# Fitting an antibody to a DUF3221 domain-containing protein

A site made largely of loops, with charged side chains scattered among nonpolar ones, poses an awkward chemical problem. Polar groups that lose water need new partners, while the nonpolar patches between them need a close fit. Here an antibody Fv faced such a site on a DUF3221 domain-containing protein from Eubacteriales.

Target sequence: MKKLLMLISIISLFTVGCTSNNSNEKGKIDIRGKVTSINIDGDNSTILVEGKLEDDTNYDEAYITITKDTKIQKYDMDDSFNSSELELGFIVEVIFEGPVKETSPAQGTAKVLKIISE

Starting antibody: VH: EVQLVESGGGLVKPGGSLRLSCAASGFNFSRQFMNWVRQAPGKGLEWVGRIRRKSYGNPTDYAAPVKGRFTISRDDSKNTLYLQMNSLKSEDTAVYYCTTNLVEFDPFREYSYWGQGTLVTVSS VL: QSVLTQPPSVSGAPGQRVTISCTGSSSNIGVGPGVYWYQQLPGTAPKLIIYGDNKRPSGVPDRFSASKSGPSASLAITGLQAEDEADYYCQSEDYSVPISWVFGTGTKVTVL

This is the structural model for those sequences.
Amino acid sequence: MKKLLMLISIISLFTVGCTSNNSNEKGKIDIRGKVTSINIDGDNSTILVEGKLEDDTNYDEAYITITKDTKIQKYDMDDSFNSSELELGFIVEVIFEGPVKETSPAQGTAKVLKIISE
Amino acid sequence: EVQLVESGGGLVKPGGSLRLSCAASGFNFSRQFMNWVRQAPGKGLEWVGRIRRKSYGNPTDYAAPVKGRFTISRDDSKNTLYLQMNSLKSEDTAVYYCTTNLVEFDPFREYSYWGQGTLVTVSS
Amino acid sequence: QSVLTQPPSVSGAPGQRVTISCTGSSSNIGVGPGVYWYQQLPGTAPKLIIYGDNKRPSGVPDRFSASKSGPSASLAITGLQAEDEADYYCQSEDYSVPISWVFGTGTKVTVL
């Protein structure tokens, strides 16, 4: 469990850093902000996250797709959470999977979503 | 109603300069990325460049043929986008459009708004 | 400069189906961020008819549809009408550095 989580975290950090055109920095969080909208569409959920551009983030606002493959975490706990447990007002940190569409808000698919405040 | 209105086009000799303006209304200009796209007579659409919004520091990106010669800027207090064109060449002859994509959430919608364009002719 | 390749022209009789191909690469369409399609009537600015690979804006008839497979996209017009005679362009983001927009070479649709 620890080794697998460490490997997943390392892979996530490298993947995010390699796919972003916004920075040469690695290990960055793509967006940190408040969930201000949630929409369920079939097997996927989409959320709107609104925050501020910070030193360790790449986007201030994003429309984010959550899939079956998205890892949802709470406060660095080992437990996995279901996307149905997301609620308006949560503060989240998101690392995107793959390319980010550079609209305003940005559009991306979540690889990892961490709930850091409820 | 969203409107984009370009102005400042005209005839200019090679090596000359021209500044285009794009007046925006009907949306929150300061929250949008803005793009310039051009179309040479009888030809296709070609992206010129983009300016992001103030919350990102207004960074700009340019297509290779114009980089170093064209400068995109914005004045959010006037809802106006600018394109400064220097060292103009005959291949810069085109109709120039400003354009932006607006995104709504719930339901998700994208909209694309374009001005009607302003003609720049670079000729001896 | 990257471009998306489209046939120069396609034609069909009223009521027929025409398709327009748009071939890109692994740095643009193939990355999967969403393909846009525009209709341009003579003397006018482009009008968005498809976003997000296959979604229609409000007011665009359902006889317009689109799809994407790998680095390629396709626009279909069924029930072809005289008013569909126009130039059509695909567009994608290109994720080479810097991130840019790339347009297709354009396709003239002629209604016979």

All structures were computed models, and the binding outcomes drawn from them were predictions, not measurements. Each design was made from the best one so far, called the incumbent, and compared with it. Antibody residues are labelled heavy or light, and numbering runs sequentially along each chain.

## Design 1: heavy Phe33Asn/Arg53Phe and light Tyr95Ala

Heavy Phe33Asn/Arg53Phe with light Tyr95Ala was a predicted setback, so the starting antibody remained the incumbent. Heavy Arg53 had formed salt bridges with target Asp60 and Glu61 and a hydrogen bond to Ser104, which phenylalanine could not reproduce. Heavy Asn33 exchanged ring packing for a hydrogen bond to the backbone of target Glu102, and light Ala95 kept target Pro99 but lost Val100. The pose also shifted, and no single edit could be blamed.

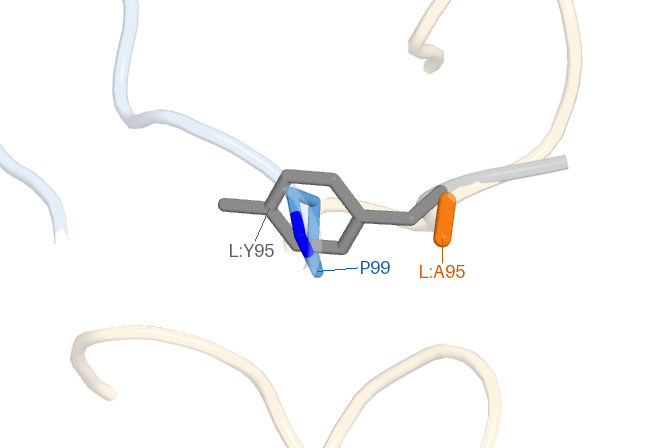
Light Tyr95Ala near target Pro99, with the old binder laid onto the new pose, the old side chain gray, the new one orange and the target blue. Throughout, dashed lines are the polar contacts of just the one model drawn; the text follows the consensus of the predictions, so the two can differ.

## Design 2: heavy Phe105Met and light Tyr95Phe

The computed verdict on heavy Phe105Met with light Tyr95Phe was destabilizing for binding, and both were dropped. Methionine covered the same target patch as the old ring, including Ser37, Leu48 and Tyr63, and added Ile38. Light Phe95 still lay against target Pro99 and Val100 but had no hydroxyl for the Val100 backbone. Either that missing bond or methionine's flexibility may have been costly.

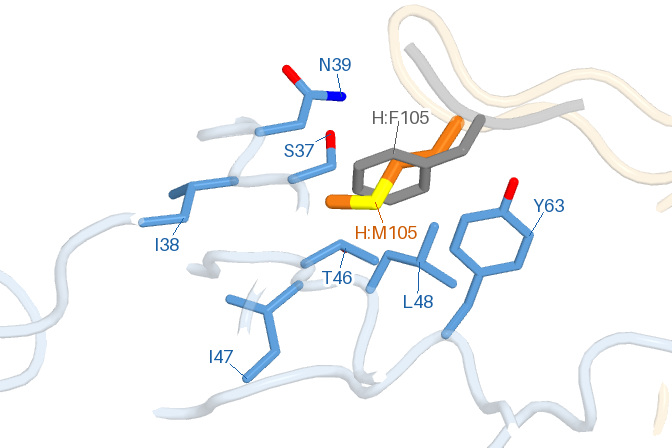
Heavy Phe105Met with target Ser37, Ile38, Thr46, Leu48 and Tyr63.

## Design 3: heavy Asn58Tyr and light Ile99Tyr

The variant carrying heavy Asn58Tyr and light Ile99Tyr was predicted to bind better and became the incumbent. Heavy position 58 had no lasting target contact before or after, and light Tyr99 rested against target Glu102 as isoleucine had. Elsewhere, heavy Arg50 took over the Glu102 salt bridge from heavy Arg52, and heavy Phe105 left target Ser37 and Thr46 while gaining Pro105. These exchanges did not clearly explain the gain.

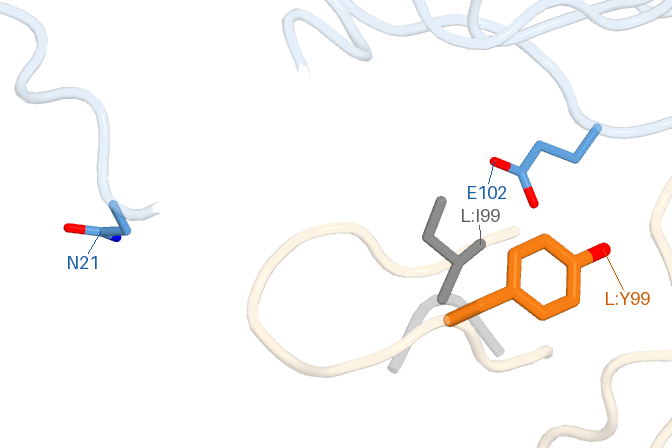
Light Ile99Tyr with target Asn21 and Glu102.

## Design 4: heavy Tyr56Phe/Phe105Ser

In modelled binding, heavy Tyr56Phe/Phe105Ser underperformed the incumbent and was set aside. Heavy Phe56 preserved the packing against target Leu53, Tyr59 and Asp60, but lost the hydrogen bonds to Asp60's side chain and backbone. Heavy Ser105 only grazed target Leu48 and Tyr63, where the ring had rested. The missing tyrosine hydroxyl was a plausible cause, although the edits were not separated.

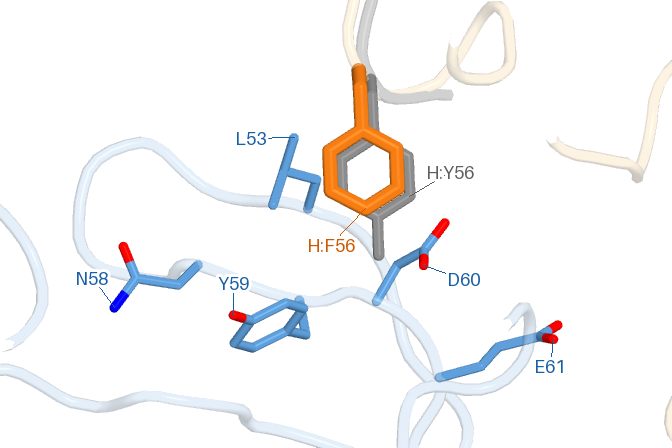
Heavy Tyr56Phe with target Leu53, Tyr59 and Asp60.

## Design 5: light Tyr95Arg

Light Tyr95Arg amounted to a predicted setback and was not kept. In the incumbent, the tyrosine lay against target Pro99. Arginine gave that up for a hydrogen bond to the backbone of target Val100, while heavy Phe105 moved from target Pro105 toward Ser37, Ile38 and Asn39. Aromatic faces pair well with proline rings, and a hydrogen bond from a flexible, charged side chain was probably poor compensation.

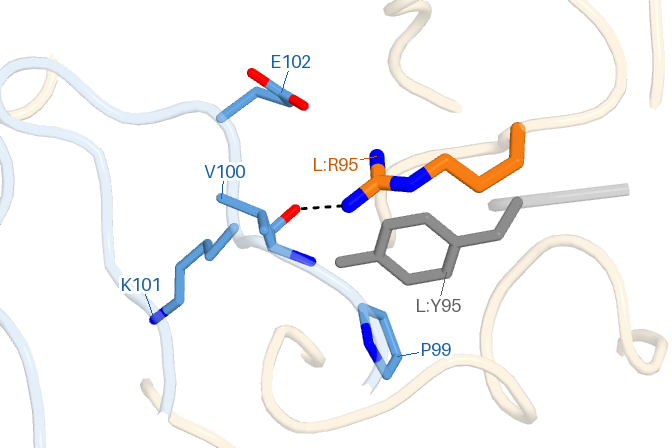
Light Tyr95Arg with target Pro99, Val100, Lys101 and Glu102.

## Design 6: heavy Tyr56Ser

For heavy Tyr56Ser, the predicted verdict was strongly destabilizing for binding, and the incumbent stood. The tyrosine had covered target Leu53 and Tyr59 while hydrogen bonding to Asp60. With serine, the antibody could not be placed reliably, so no new contacts could be read. This edit came alone, which tied the loss to this position. Serine retained a hydroxyl but presumably lacked the reach and packing surface of the ring.

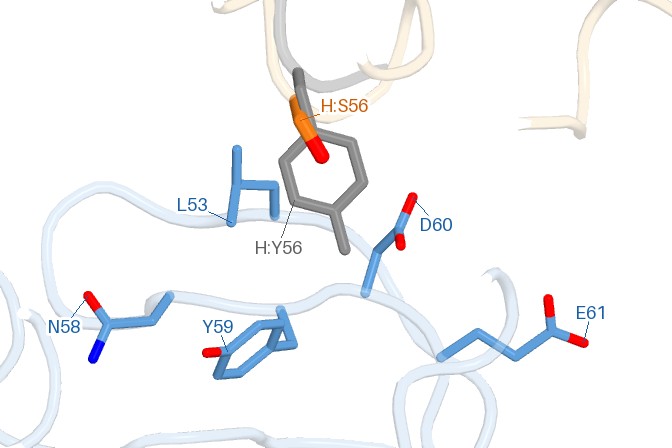
Heavy Tyr56Ser with target Leu53, Tyr59 and Asp60.

## Design 7: heavy Phe33Thr and light Val31Trp/Gly34His

The variant combining heavy Phe33Thr with light Val31Trp/Gly34His was predicted to bind far worse and was discarded. Heavy Phe33 had met target Thr103 and Ser104, light Val31 had met target Pro99, and light Gly34 had just brushed target Lys101. No dependable complex emerged after the edits. Losing the heavy-chain ring or crowding the light-chain loop could each have contributed.

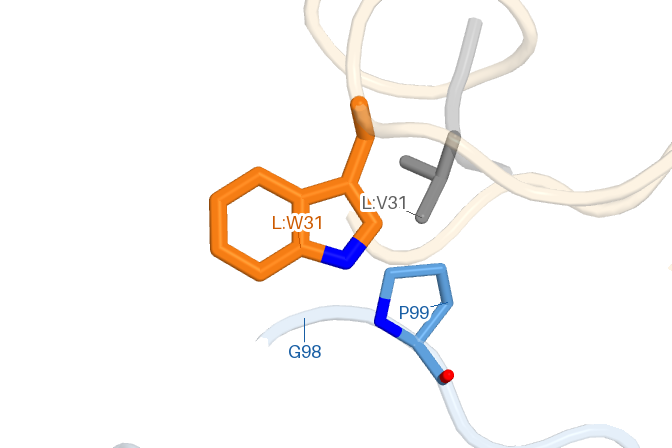
Light Val31Trp with target Gly98 and Pro99.

## Design 8: heavy Arg31Lys

The computed binding of heavy Arg31Lys paralleled that of the incumbent, so arginine stayed. Lysine preserved the salt bridge to target Glu61, and its backbone still hydrogen bonded to target Ser104. Heavy Phe105 again changed partners, without evident net effect. A positive charge on a long side chain seemed sufficient here.

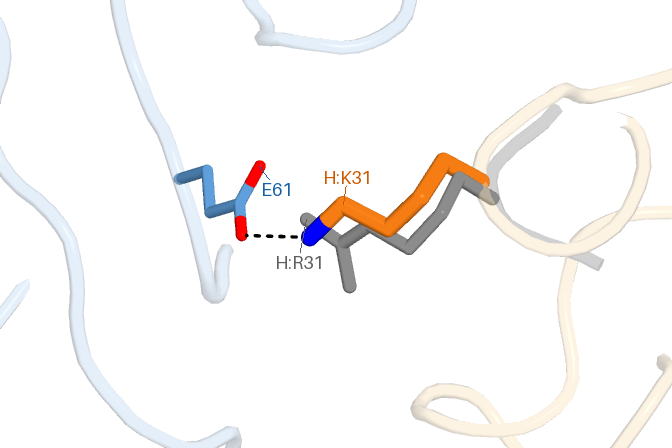
Heavy Arg31Lys with target Glu61.

## Design 9: heavy Arg53His/Phe108His

Heavy Arg53His/Phe108His was a neutral change in the prediction and was not carried forward. Heavy His53 kept the hydrogen bond to target Ser104 but lost the salt bridges to Asp60 and Glu61. Heavy His108 stayed against target Tyr63 and replaced packing against Gln107 with a hydrogen bond. The salt bridges may have been worth less than they looked, as is common near solvent, or one edit may have offset the other.

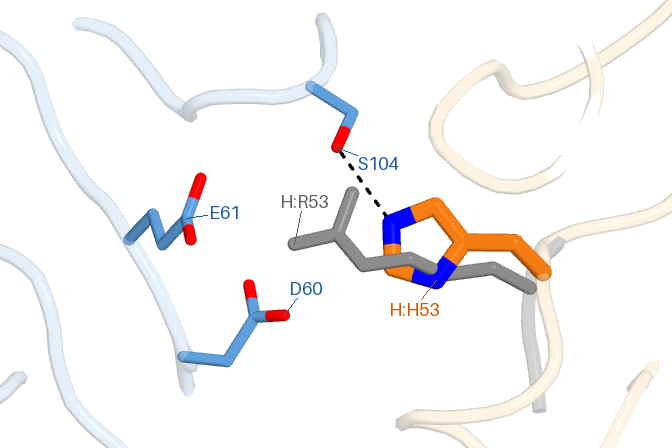
Heavy Arg53His with target Asp60, Glu61 and Ser104.

## Design 10: heavy Phe105Gly

The modelled verdict on heavy Phe105Gly was stabilizing for binding, making this the new incumbent. The ring's packing against target Leu48, Tyr63 and Pro105 disappeared. In its place, the glycine backbone hydrogen bonded to target Tyr63, and heavy Val103 gained contact with that same residue.

Glycine can adopt backbone angles that other residues resist, which may have let this CDR-H3 loop settle more favorably. Serine had not made that backbone bond in Design 4, suggesting that small size alone was not enough.

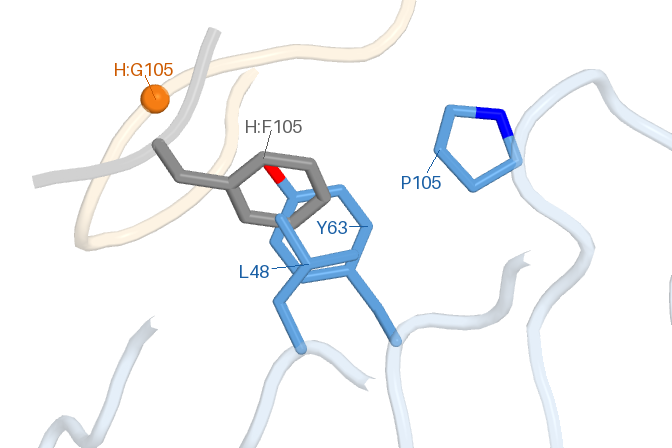
Heavy Phe105Gly with target Leu48, Tyr63 and Pro105.

## Design 11: heavy Lys54Glu/Gly105Phe and light Tyr99Ile

With heavy Lys54Glu/Gly105Phe and light Tyr99Ile, the antibody was predicted to bind far worse, and none of the edits was kept. Restoring heavy Phe105 replaced the backbone bond to target Tyr63 with packing, reversing a favorable edit. Light Ile99 still touched target Glu102, whose salt bridge returned from heavy Arg50 to heavy Arg52. Heavy position 54 made no persistent contact either way, though a negative charge in a loop facing target Asp60 and Glu61 might have added repulsion.

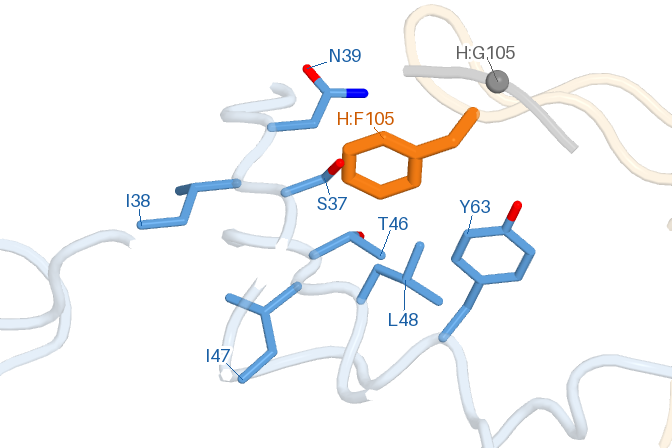
Heavy Gly105Phe with target Ser37, Thr46, Leu48 and Tyr63.

## Design 12: heavy Phe33Lys/Tyr56Val/Phe108Ile

The expected binding of heavy Phe33Lys/Tyr56Val/Phe108Ile fell far below that of the incumbent, which was retained. Each edit removed an interface ring. Heavy Phe33 had lain along target Glu102 to Ser104, heavy Tyr56 had held target Asp60, and heavy Phe108 had contacted target Thr46, Tyr63 and Gln107. The new complex was too uncertain to interpret, but Design 6 suggested that losing the tyrosine alone might have sufficed.

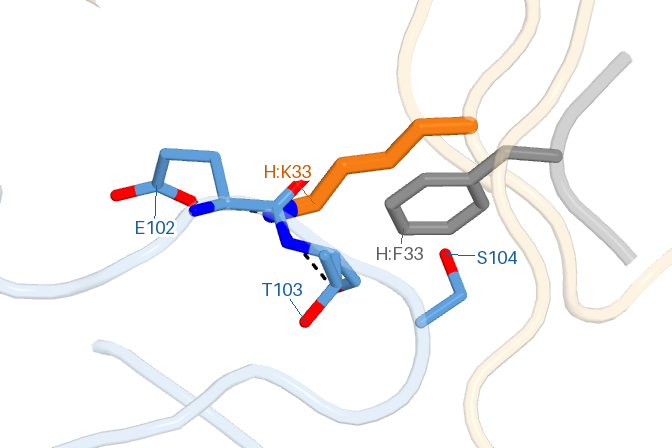
Heavy Phe33Lys with target Glu102, Thr103 and Ser104.

## Design 13: heavy Arg50Ser and light Val31Ala/Gly32Asp

Heavy Arg50Ser with light Val31Ala/Gly32Asp was a predicted improvement and became the incumbent. Heavy Ser50 surrendered the salt bridge to target Glu102, and light Ala31 only skimmed target Pro99, where valine had packed. Light Asp32, however, formed a salt bridge with target Lys101. That lysine also gained a hydrogen bond with the light Gly34 backbone, while losing its salt bridge to heavy Glu110 and its hydrogen bond to light Tyr36. Light Tyr95 regained packing against target Val100.

A better setting for the lysine's charge was a reasonable explanation, but the credit belonged to the edits as a group.

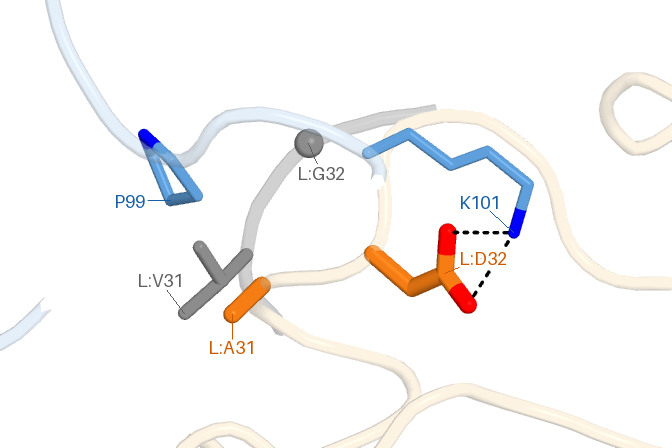
Light Val31Ala/Gly32Asp with target Pro99 and Lys101.

## Design 14: heavy Tyr56Thr and light Tyr36Phe/Tyr99Met

Heavy Tyr56Thr with light Tyr36Phe/Tyr99Met was computed to be strongly destabilizing for binding and was dropped. Light Tyr36 had leaned against target Lys101, and light Tyr99 against target Lys3 and Glu102. No trustworthy arrangement was found for their replacements. Heavy Thr56 was the leading suspect because, like serine and valine, it was probably too short to cover target Tyr59 and reach Asp60.

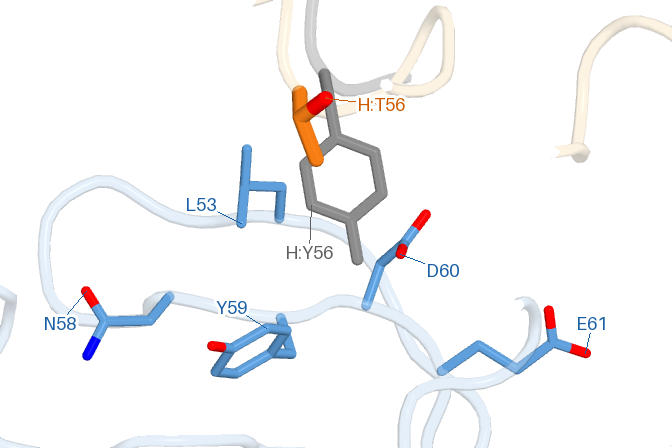
Heavy Tyr56Thr with target Leu53, Tyr59 and Asp60.

## Design 15: heavy Phe33Trp/Phe108Gly

The heavy Phe33Trp/Phe108Gly variant was expected to bind far worse, leaving the incumbent in place. Its position on the target was unresolved, so only the old contacts offered clues. Tryptophan may have been too bulky beside target Thr103 and Ser104, while glycine removed the ring that had met target Thr46, Tyr63 and Gln107.

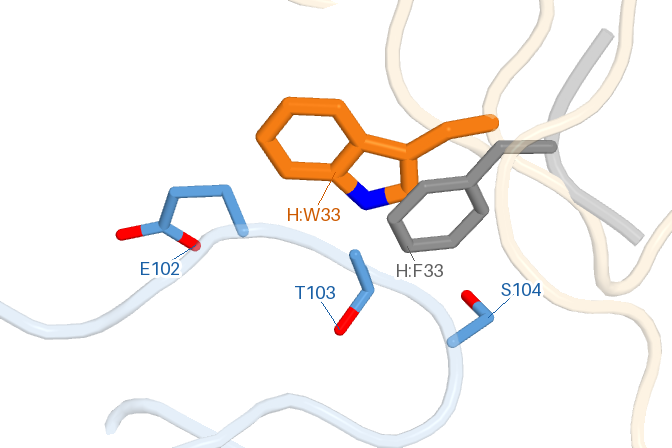
Heavy Phe33Trp with target Glu102, Thr103 and Ser104.

## The resulting antibody

Design 13 was the best overall, with far better predicted binding than the start and a confidently modelled interface. It carried heavy Arg50Ser/Asn58Tyr/Phe105Gly and light Val31Ala/Gly32Asp/Ile99Tyr.

Final antibody: VH: EVQLVESGGGLVKPGGSLRLSCAASGFNFSRQFMNWVRQAPGKGLEWVGSIRRKSYGYPTDYAAPVKGRFTISRDDSKNTLYLQMNSLKSEDTAVYYCTTNLVEGDPFREYSYWGQGTLVTVSS VL: QSVLTQPPSVSGAPGQRVTISCTGSSSNIGADPGVYWYQQLPGTAPKLIIYGDNKRPSGVPDRFSASKSGPSASLAITGLQAEDEADYYCQSEDYSVPYSWVFGTGTKVTVL

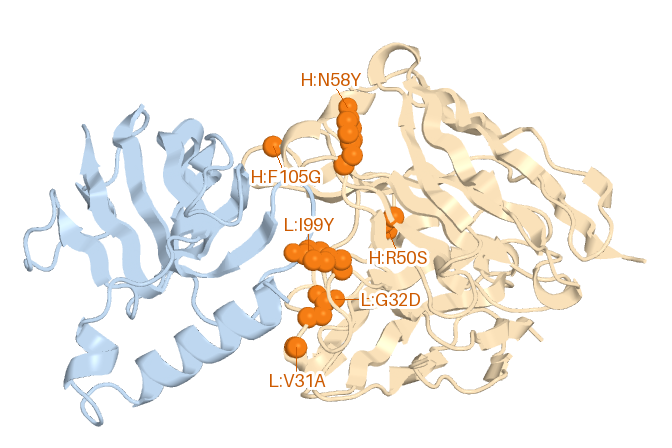
The whole final complex, with the target pale blue, the binder pale orange and side chains that differ from the start shown as orange spheres.

## What this target wanted from a binder

The predictions most clearly favored tyrosine at heavy 56, with its ring against target Leu53 and Tyr59 and its hydroxyl available to Asp60. They also favored glycine at heavy 105, whose backbone engaged target Tyr63, and tyrosine at light 95 against target Pro99. Aspartate at light 32, facing target Lys101, and tyrosine at light 99, beside target Glu102, were supported only as parts of combined edits.

Either arginine or lysine served at heavy 31 opposite target Glu61. Histidines at heavy 53 and 108 were tolerated together, preserving a hydrogen bond to target Ser104 and a ring against target Tyr63.

The predictions argued against short side chains at heavy 56, arginine at light 95 and a return to phenylalanine at heavy 105. Replacing heavy Phe33 or removing the ring at heavy 108 also went with poorer predicted binding every time, although those edits never came alone.